Interviewer: Which surface does this minibinder cover? The target is a Chloroflexota bacterium's spore protein YkvP/CgeB glycosyl transferase-like domain-containing protein.

Target sequence: MAEIRRQVIRLAREFPQVCLVVGGIPEVYRLFDSLPESRRVFLPPVGADLHPALLAEMDILLVPLRDTPSNRMLSDRPLMAAGVRRIPWVASPIPAHRQWSEGGLLAATPDEWHGCLRRLILSPAEREQLGEAGRHKAEERETGRLGEAWFKAVGKSSD

Starting binder: QDDYFFFIAIKNPEQEDPEEFFRRLLEILEDMAEEAEKKGDGSAPYFRRSYNEMKEYLRRRFRR

Backbone model:
């Protein structure tokens, strides 16, 4: 997170309408203390799954991850959650995110993060297009996951 | 890591009132706190505290 902090702050200053929403970790929220309180808000931790109603209020989800062995093993859950709500994302290119590929932009370097975020801030049309692509991807994967959940639930009752 | 995420909330910059956005977030936080409290979820105090802090922030900022 620290490695993209400067780029996020620069963009929030360039686009005064941008509000930064940070969920989960107070220490990450404090990285943005140089922004006025009117430009940032902290939300409580929501576990591994993002709450759909909160996501529905956002325009772009950021999933920045340092390149570590632990992080490379993380899943596509944030991208799935965003896709369900048609929220485009910019994310670090861990294997699961590269495999997911639809609904957002992959960014590894600070310059790529700045460029990808700026691109999405400036283009409501591209945000909408990526959101729809992410939704279609999530529906494909959600059907598979719902099938598994149906097996567990329906195994005890007829459907 | 598994429990953490970040958002940028970019309201349609030309059209939307920031106060209205924050009030919708406040309503969602209240619903989440109530749901977690009803279930006895360990996260319930976090949601309640965030709801209370955001409510106080909105009162200060928008004089309500």
């Amino acid at each position: 997170m620290a490695e993209i902090r400067r780029q996020v702050i620069r963009l929030a200053r360039e686009f005064p309408q941008v509000c930064l929403v940070v969920g989960g970790i107070p220490e990450v929220y404090r990285l943005f203390d140089s922004l006025p309180e009117s430009r940032r808000v902290f939300l409580p931790p929501v576990g591994a799954d993002l709450h759909p109603a909160l996501l529905a209020e956002m325009d772009i989800l950021l999933v920045p991850l340092r390149d570590t062995p632990s992080n490379r093993m993380l899943s596509d859950r944030p991208l799935m959650a965003a896709g369900v709500r048609r929220i485009p994302w910019v994310a670090s290119p861990i294997p699961a995110h590269r495999q997911w590929s639809e609904g957002g932009l992959l960014a590894a370097t600070p310059d790529e993060w700045h460029g990808c975020l700026r691109r999405l801030i400036l283009s409501p049309a591209e945000r909408e297009q990526l959101g729809e692509a992410g939704r279609h991807k999530a529906e494909e994967r959600e059907t598979g996951r719902l099938g598994e959940a149906w097996f567990k639930a329906v195994g005890k009752s007829s459907d | 890591q598994d429990d953490y995420f970040f958002f940028i909330a970019i309201k349609n910059p030309e059209q939307e009132d920031p106060e209205e956005f924050f009030r919708r977030l406040l309503e969602i936080l209240e619903d989440m706190a109530e749901e977690a409290e009803k279930k006895g979820d360990g996260s319930a105090p976090y949601f309640r505290r965030s709801y209370n802090e955001m409510k106080e922030y909105l009162r200060r900022r928008f004089r309500r």

Designer: It covers a largely hydrophobic patch of strands and neighboring helices and loops. One binder strand hydrogen-bonds to the target's backbone around Cys19, Val21 and Ile60, while two binder helices lie over the adjoining surface. Every structure and change in binding here is computed, and none is measured.

Interviewer: The first trial changes the binder's Phe5 to Met and Phe21 to Asn. What happens?

Designer: Predicted binding is about the same, so neither is kept. Loop residue 5 trades target Gly23, Val46 and Leu50 for Ala48. In the first helix, Asn21 loses the ring's contact with target Val21 and only grazes Glu57. New contacts elsewhere may compensate.

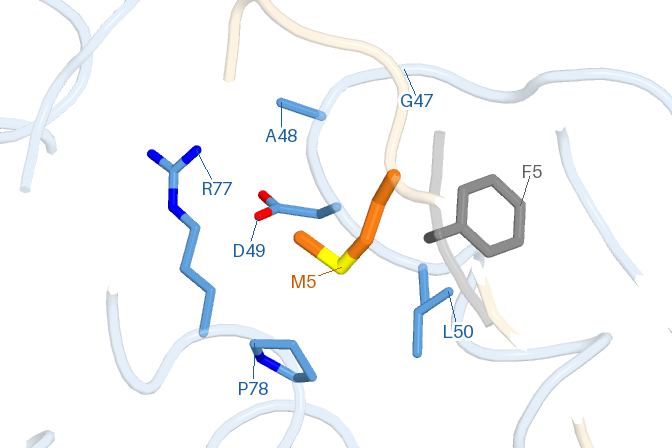
Phe5 to Met near target Ala48 and Leu50, with the old side chain gray, the new one orange and target residues blue. Throughout, dashed lines are the polar contacts of just the one model drawn; the text follows the consensus of the predictions, so the two can differ.

Interviewer: What about Ile8 to Trp, Ala9 to Met and Phe21 to Tyr?

Designer: That is a poorer predicted binder, with no reliable placement on the target. Ile8 and Ala9 make strand backbone bonds, and Ile8 touches target Leu62 and Leu117. Added bulk might disturb the pairing, but no single substitution can be blamed.

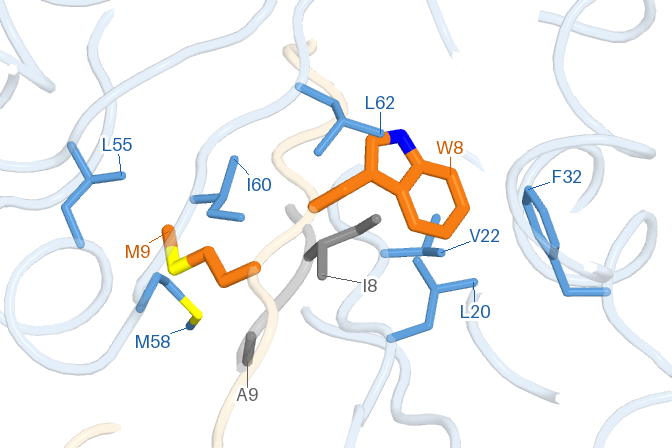
Ile8 to Trp and Ala9 to Met, overlaid on the earlier pose near target Val22, Met58 and Leu62.

Interviewer: And Leu29 to Val with Met32 to Thr, in the first helix?

Designer: Predicted binding hardly changes. Leu29 reaches target Leu43 and Pro44, and Met32 reaches His51 and Leu54. The shorter replacements give those up for target Leu50, which Val29 only brushes. The starting design stays.

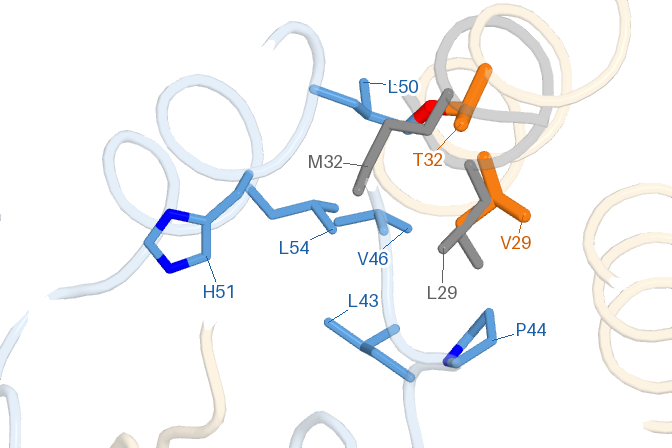
Leu29 to Val and Met32 to Thr near target Leu43, Leu50 and Leu54.

Interviewer: How do Phe7 to Trp, Asn12 to His and Arg24 to Glu fare?

Designer: They are predicted to impair binding, and the complex becomes uncertain. Phe7 sits among target Val21, Leu50, Met58 and Leu61, where Trp may fit badly. Glu24 replaces a salt-bridge partner of target Glu57 with a like charge. Either could matter, and Asn12, only lightly touching target Asp59, isn't ruled out.

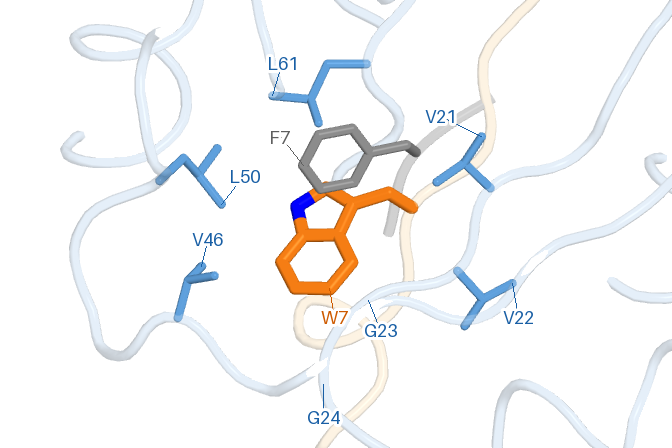
Phe7 to Trp, overlaid on the earlier pose near target Val21, Leu50 and Leu61.

Interviewer: What comes of Phe7 to Tyr with Ile28 to Ser?

Designer: This is expected to be a weaker binder, again without a dependable pose. Tyr adds a hydroxyl in greasy surroundings, while Ser removes the hydrocarbon lying against target Ala53, Leu54 and Glu57. Both plausibly cost something.

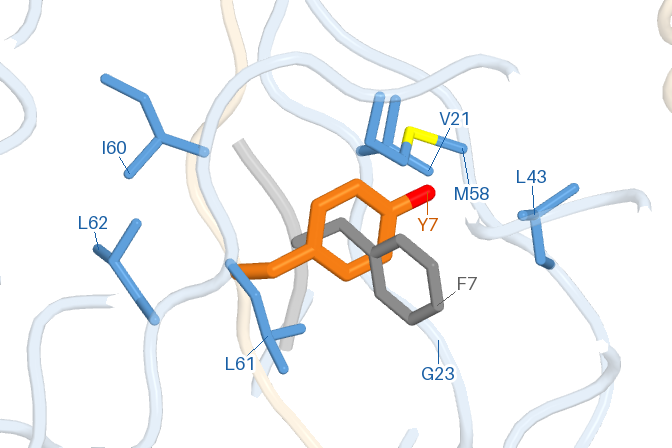
Phe7 to Tyr, overlaid on the earlier pose near target Val21, Met58 and Leu61.

Interviewer: Take Ala9 to Phe alone, in the strand.

Designer: Predicted binding stays level, so it isn't adopted here. The ring reaches target Leu55, Met58 and Leu61, and its backbone bond moves from target Cys19 to Val21. Meanwhile the binder's Phe7 loses contact with target Val21, so gains and losses may cancel.

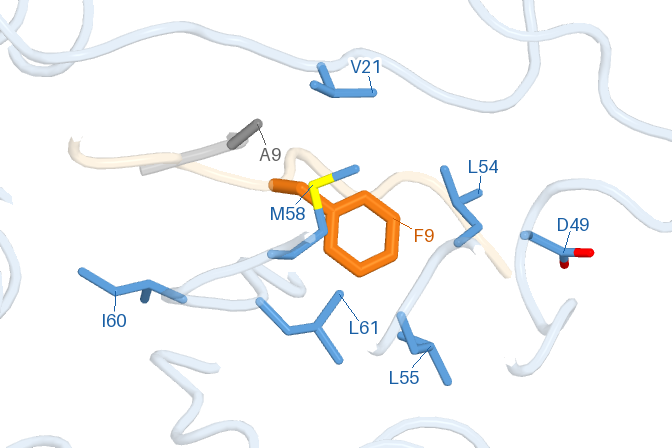
Ala9 to Phe near target Val21, Leu55, Met58 and Leu61.

Interviewer: And Ile8 to Ala?

Designer: It leaves predicted binding essentially unchanged and isn't kept. Ala8 gives up packing against target Leu62 and Leu117, touches Met1, and bonds to the backbone of Leu62 instead of Ile60. Backbone pairing may matter more here than the side chain.

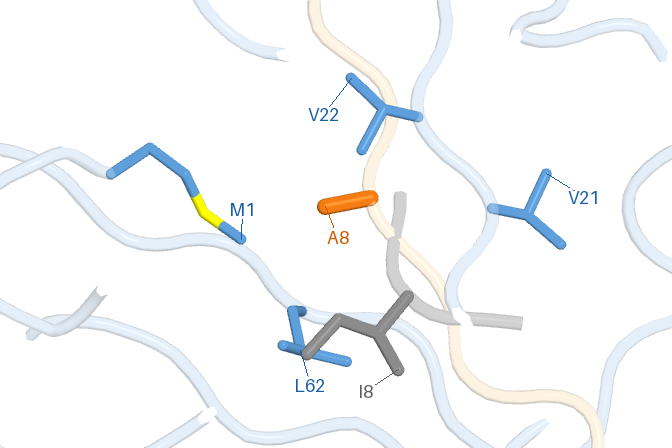
Ile8 to Ala near target Met1, Val22 and Leu62.

Interviewer: What do Pro13 to Val and Phe47 to Tyr do?

Designer: They are predicted to improve binding, and both enter the best design so far. Pro13, just past the strand, only rests against target Gln17. Val13 adds a backbone hydrogen bond to that residue and touches target Cys19. Unlike proline, valine has a backbone NH, which may help extend the pairing. In the second helix, Tyr47 keeps the contact with target Val46. The credit can't be divided.

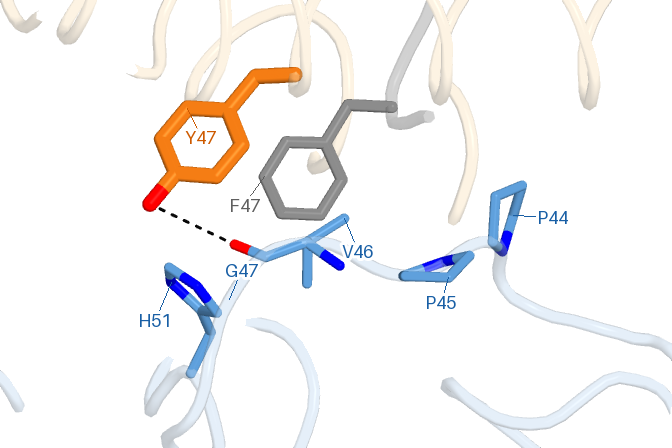
Phe47 to Tyr near target Pro45, Val46 and His51.

Interviewer: On that background, what does Ala9 to Phe give?

Designer: A better predicted binder, which becomes the best design so far. Ala9 already bonds to target Val21 here, with its methyl touching Met58. Phe9 keeps both and packs among target Val21, Leu50, Leu55 and Leu61. The binder's Tyr4 also gains hydrogen bonds to target Ser75 and His97. Perhaps the ring pays off now because the strand is already aligned for it.

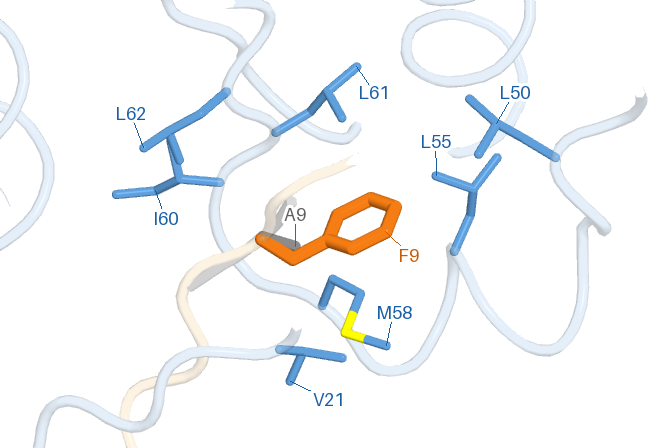
Ala9 to Phe among target Val21, Leu50, Leu55, Met58 and Leu61.

Interviewer: Then Phe9 to Thr with Met32 to Trp?

Designer: That is expected to be a much weaker binder. Thr9 leaves the hydrophobic cluster for hydrogen bonds with target Cys19, Glu57 and Asp59. The pose shifts, and the binder's Tyr4 loses target Val63, Leu65 and Leu74. Trp32 adds target Val46 and Leu50 to its contacts. Losing the ring is a likely cause, though Trp32 may contribute.

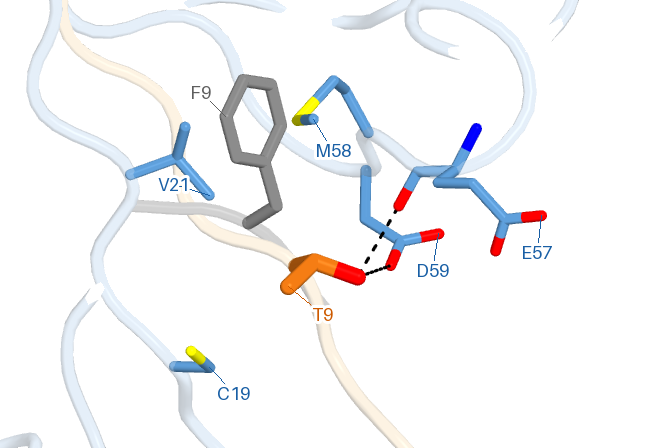
Phe9 to Thr near target Cys19, Glu57 and Asp59.

Interviewer: How about Phe22 to His, in the first helix?

Designer: It is predicted to impair binding sharply. Phe22 lies against target Cys19 and Val41, whereas His22 only skims them and Ser38. A smaller, more polar ring probably covers this nonpolar spot poorly.

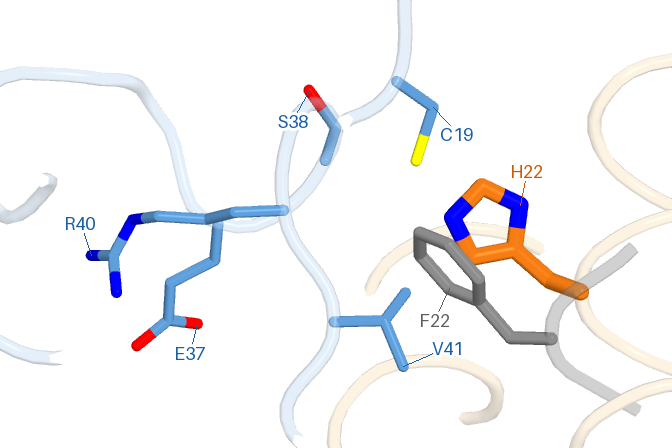
Phe22 to His near target Cys19, Ser38 and Val41.

Interviewer: What follows from Asn12 to Phe, Asp41 to Ile and Glu53 to Phe?

Designer: The result is expected to be a stronger binder, and all three join the best design so far. At the strand's end, Phe12 keeps the backbone bond to target Asp59 and trades a hydrogen bond to Ile121 for broader packing against Gln17, Val18, Asp59, Ile121 and Arg127. In the second helix, Phe53 adds target Phe42 to an existing Pro44 contact. Loop position 41 has no lasting target contact either way. More buried nonpolar surface may explain the gain, but no substitution is isolated.

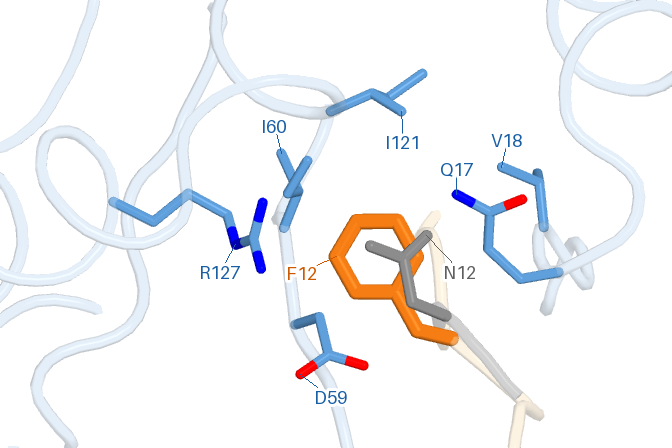
Asn12 to Phe near target Gln17, Val18, Ile121 and Arg127.

Interviewer: And Phe7 to Tyr, Val13 to Arg and Glu14 to Asp?

Designer: They make a far poorer predicted binder. Tyr7 keeps its contacts with target Gly23 and Leu50, and Asp14 still touches Gln17. Arg13 gains a hydrogen bond to target Ser38 but comes close to Arg39, so repulsion is one suspect. The binder's Lys11 also loses its salt bridge to target Glu57.

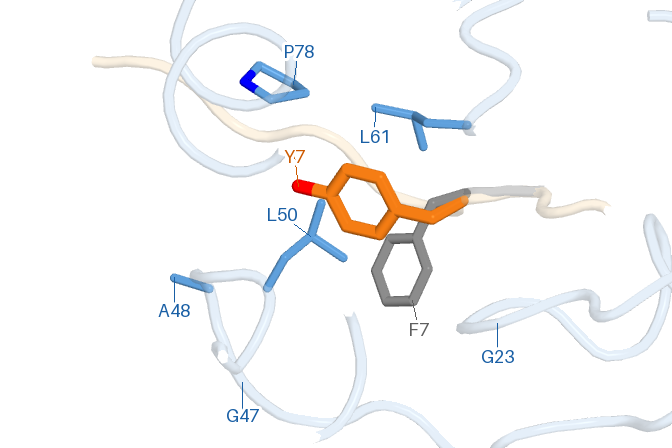
Phe7 to Tyr near target Gly23, Leu50 and Leu61.

Interviewer: What does Tyr47 to Trp do?

Designer: Binding is predicted to be greatly impaired. The larger ring keeps target Val46 and adds Leu54, yet the binder's Asp2 loses its hydrogen bonds to target Ser75. The local contacts don't explain the drop, though the bulk might unsettle the wider fit.

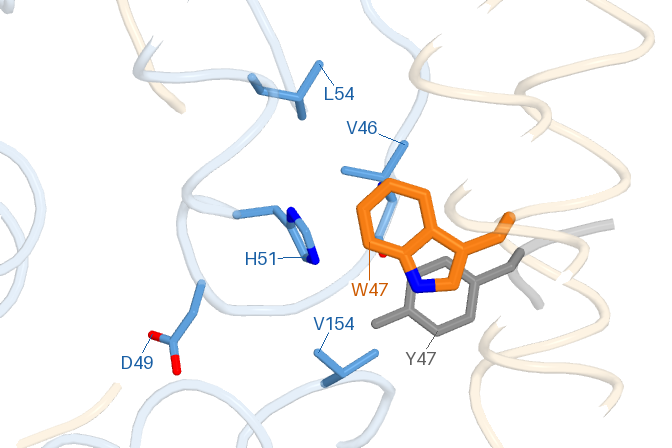
Tyr47 to Trp near target Val46, His51 and Leu54.

Interviewer: What about Val13 to Ile with Leu25 to Tyr?

Designer: This is expected to be a far weaker binder. Ile13 keeps the backbone bond to target Gln17 and touches Cys19. Position 25, in the first helix, goes from touching only target Glu57 to also reaching Val41, Leu43 and Met58. However, the binder's Phe9 loses its packing against target Val21, so Tyr25 may be crowding it.

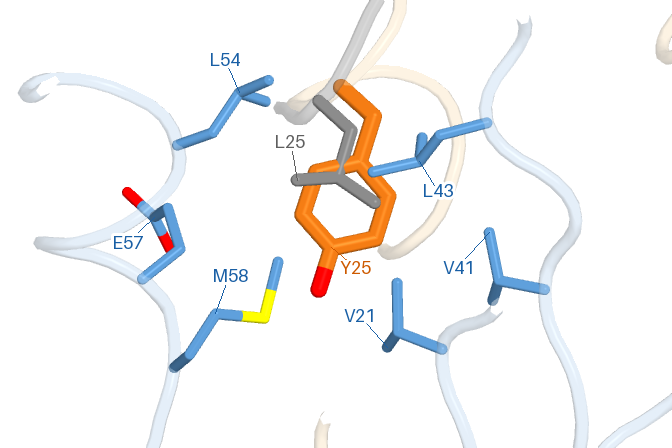
Leu25 to Tyr near target Val41, Leu43, Glu57 and Met58.

Interviewer: How do Tyr4 to Asp, Pro18 to Leu and Arg64 to Gln turn out?

Designer: They give a poorer predicted binder. Tyr4 nestles among target Val63, Leu65, Leu74 and Pro78 and hydrogen-bonds to Ser75 and His97, whereas Asp4 merely grazes Ile25. The binder's Asp2 also lets go of target Ser75. Leu18 retains target Ser38 and position 64 stays essentially clear of the target, making the lost tyrosine the likeliest cause.

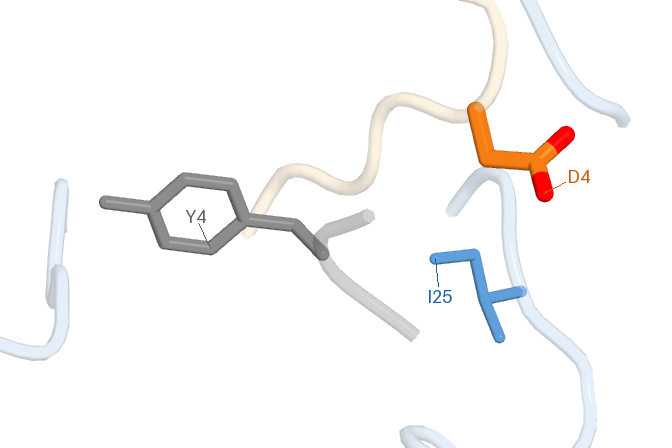
Tyr4 to Asp near target Ile25.

Interviewer: And Phe7 to Val, Met54 to Ala and Phe62 to Leu?

Designer: Together they are predicted to impair binding severely. Val7 still bonds to target Gly23 and touches Leu50, adding Ala48. In the second helix, Ala54 keeps target Pro44 but no longer reaches Leu43, and position 62 has no persistent contact before or after. Smaller side chains may loosen the packing, but this trial can't say which matters.

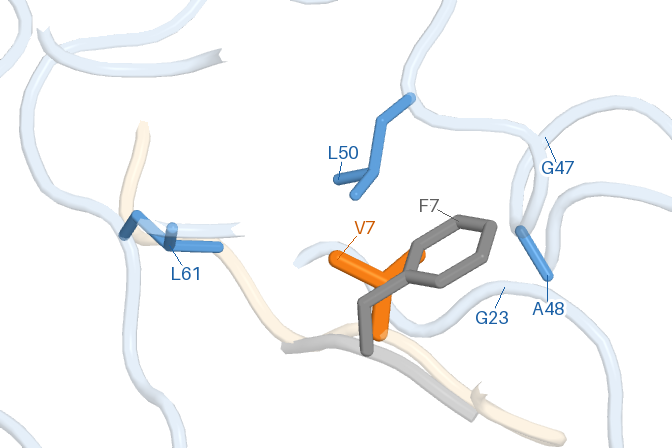
Phe7 to Val near target Gly23, Ala48 and Leu50.

Interviewer: What does Phe22 to His do in the current design?

Designer: Once again, it yields a much poorer predicted binder. His22 holds target Val41 but loses Cys19. Seeing this on two backgrounds supports a preference for the nonpolar ring.

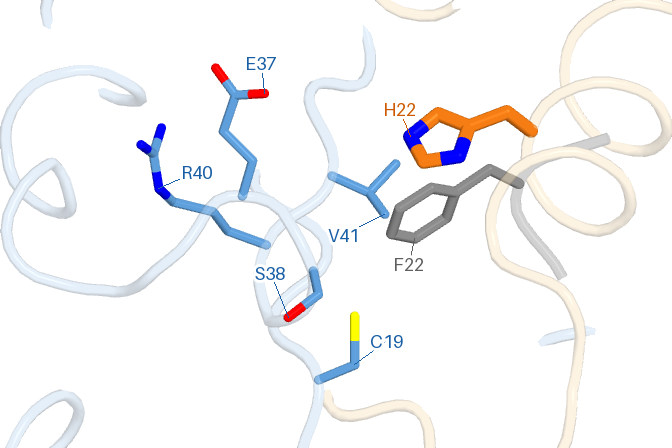
Phe22 to His near target Cys19 and Val41.

Interviewer: And Met54 to Ala by itself?

Designer: That is expected to be a much weaker binder. Met54 spans target Leu43 and Pro44, while Ala54 makes no sustained contact. The binder's Lys11 also loses its salt bridge to target Glu57. The long nonpolar side chain seems to seat the second helix, and its loss could account for the earlier triple substitution's result.

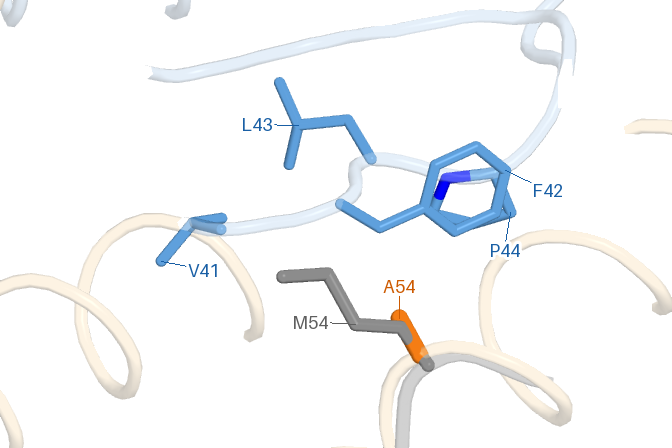
Met54 to Ala near target Leu43 and Pro44.

Interviewer: Which design is best overall?

Designer: The one carrying Ala9 to Phe, Asn12 to Phe, Pro13 to Val, Asp41 to Ile, Phe47 to Tyr and Glu53 to Phe. It is a far better predicted binder than the start, with a confidently modelled interface.

Final sequence: QDDYFFFIFIKFVEQEDPEEFFRRLLEILEDMAEEAEKKGIGSAPYYRRSYNFMKEYLRRRFRR

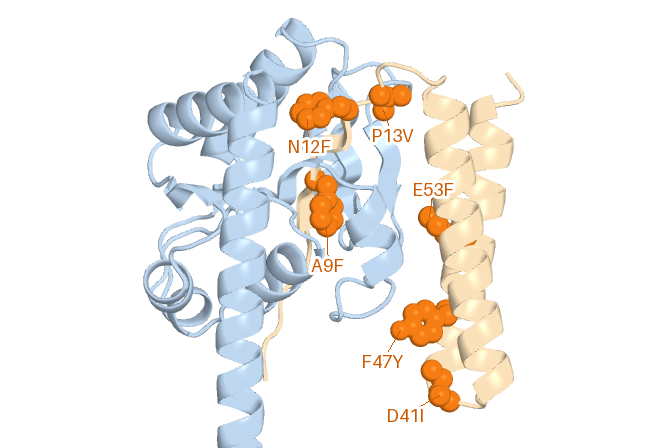
The whole final complex, with the target pale blue, the binder pale orange and side chains that differ from the start as orange spheres.

Interviewer: So what does this target want from a binder?

Designer: The predictions favor a strand paired through its backbone from binder positions 7 to 13, with target Gly23, Val21, Cys19 and Gln17 on one side and Asp59, Ile60 and Leu62 on the other. Single substitutions support Phe9 in the hydrophobic cluster around target Met58, Phe22 over target Cys19 and Val41, and Met54 against target Leu43 and Pro44.

With less certainty, since they are tested in combinations, the predictions favor Tyr4 near target His97, Val13 at the strand's end, and aromatic rings at binder positions 7, 12 and 53. The binder's Lys11 and Arg24 supply positive charge beside target Glu57.

They disfavor His at binder position 22, Ala at 54 and Trp at 47, and possibly small polar residues at 4 and 9, Arg at 13 and Tyr at 25. Added bulk seems to help only where it leaves the rest of the interface in place.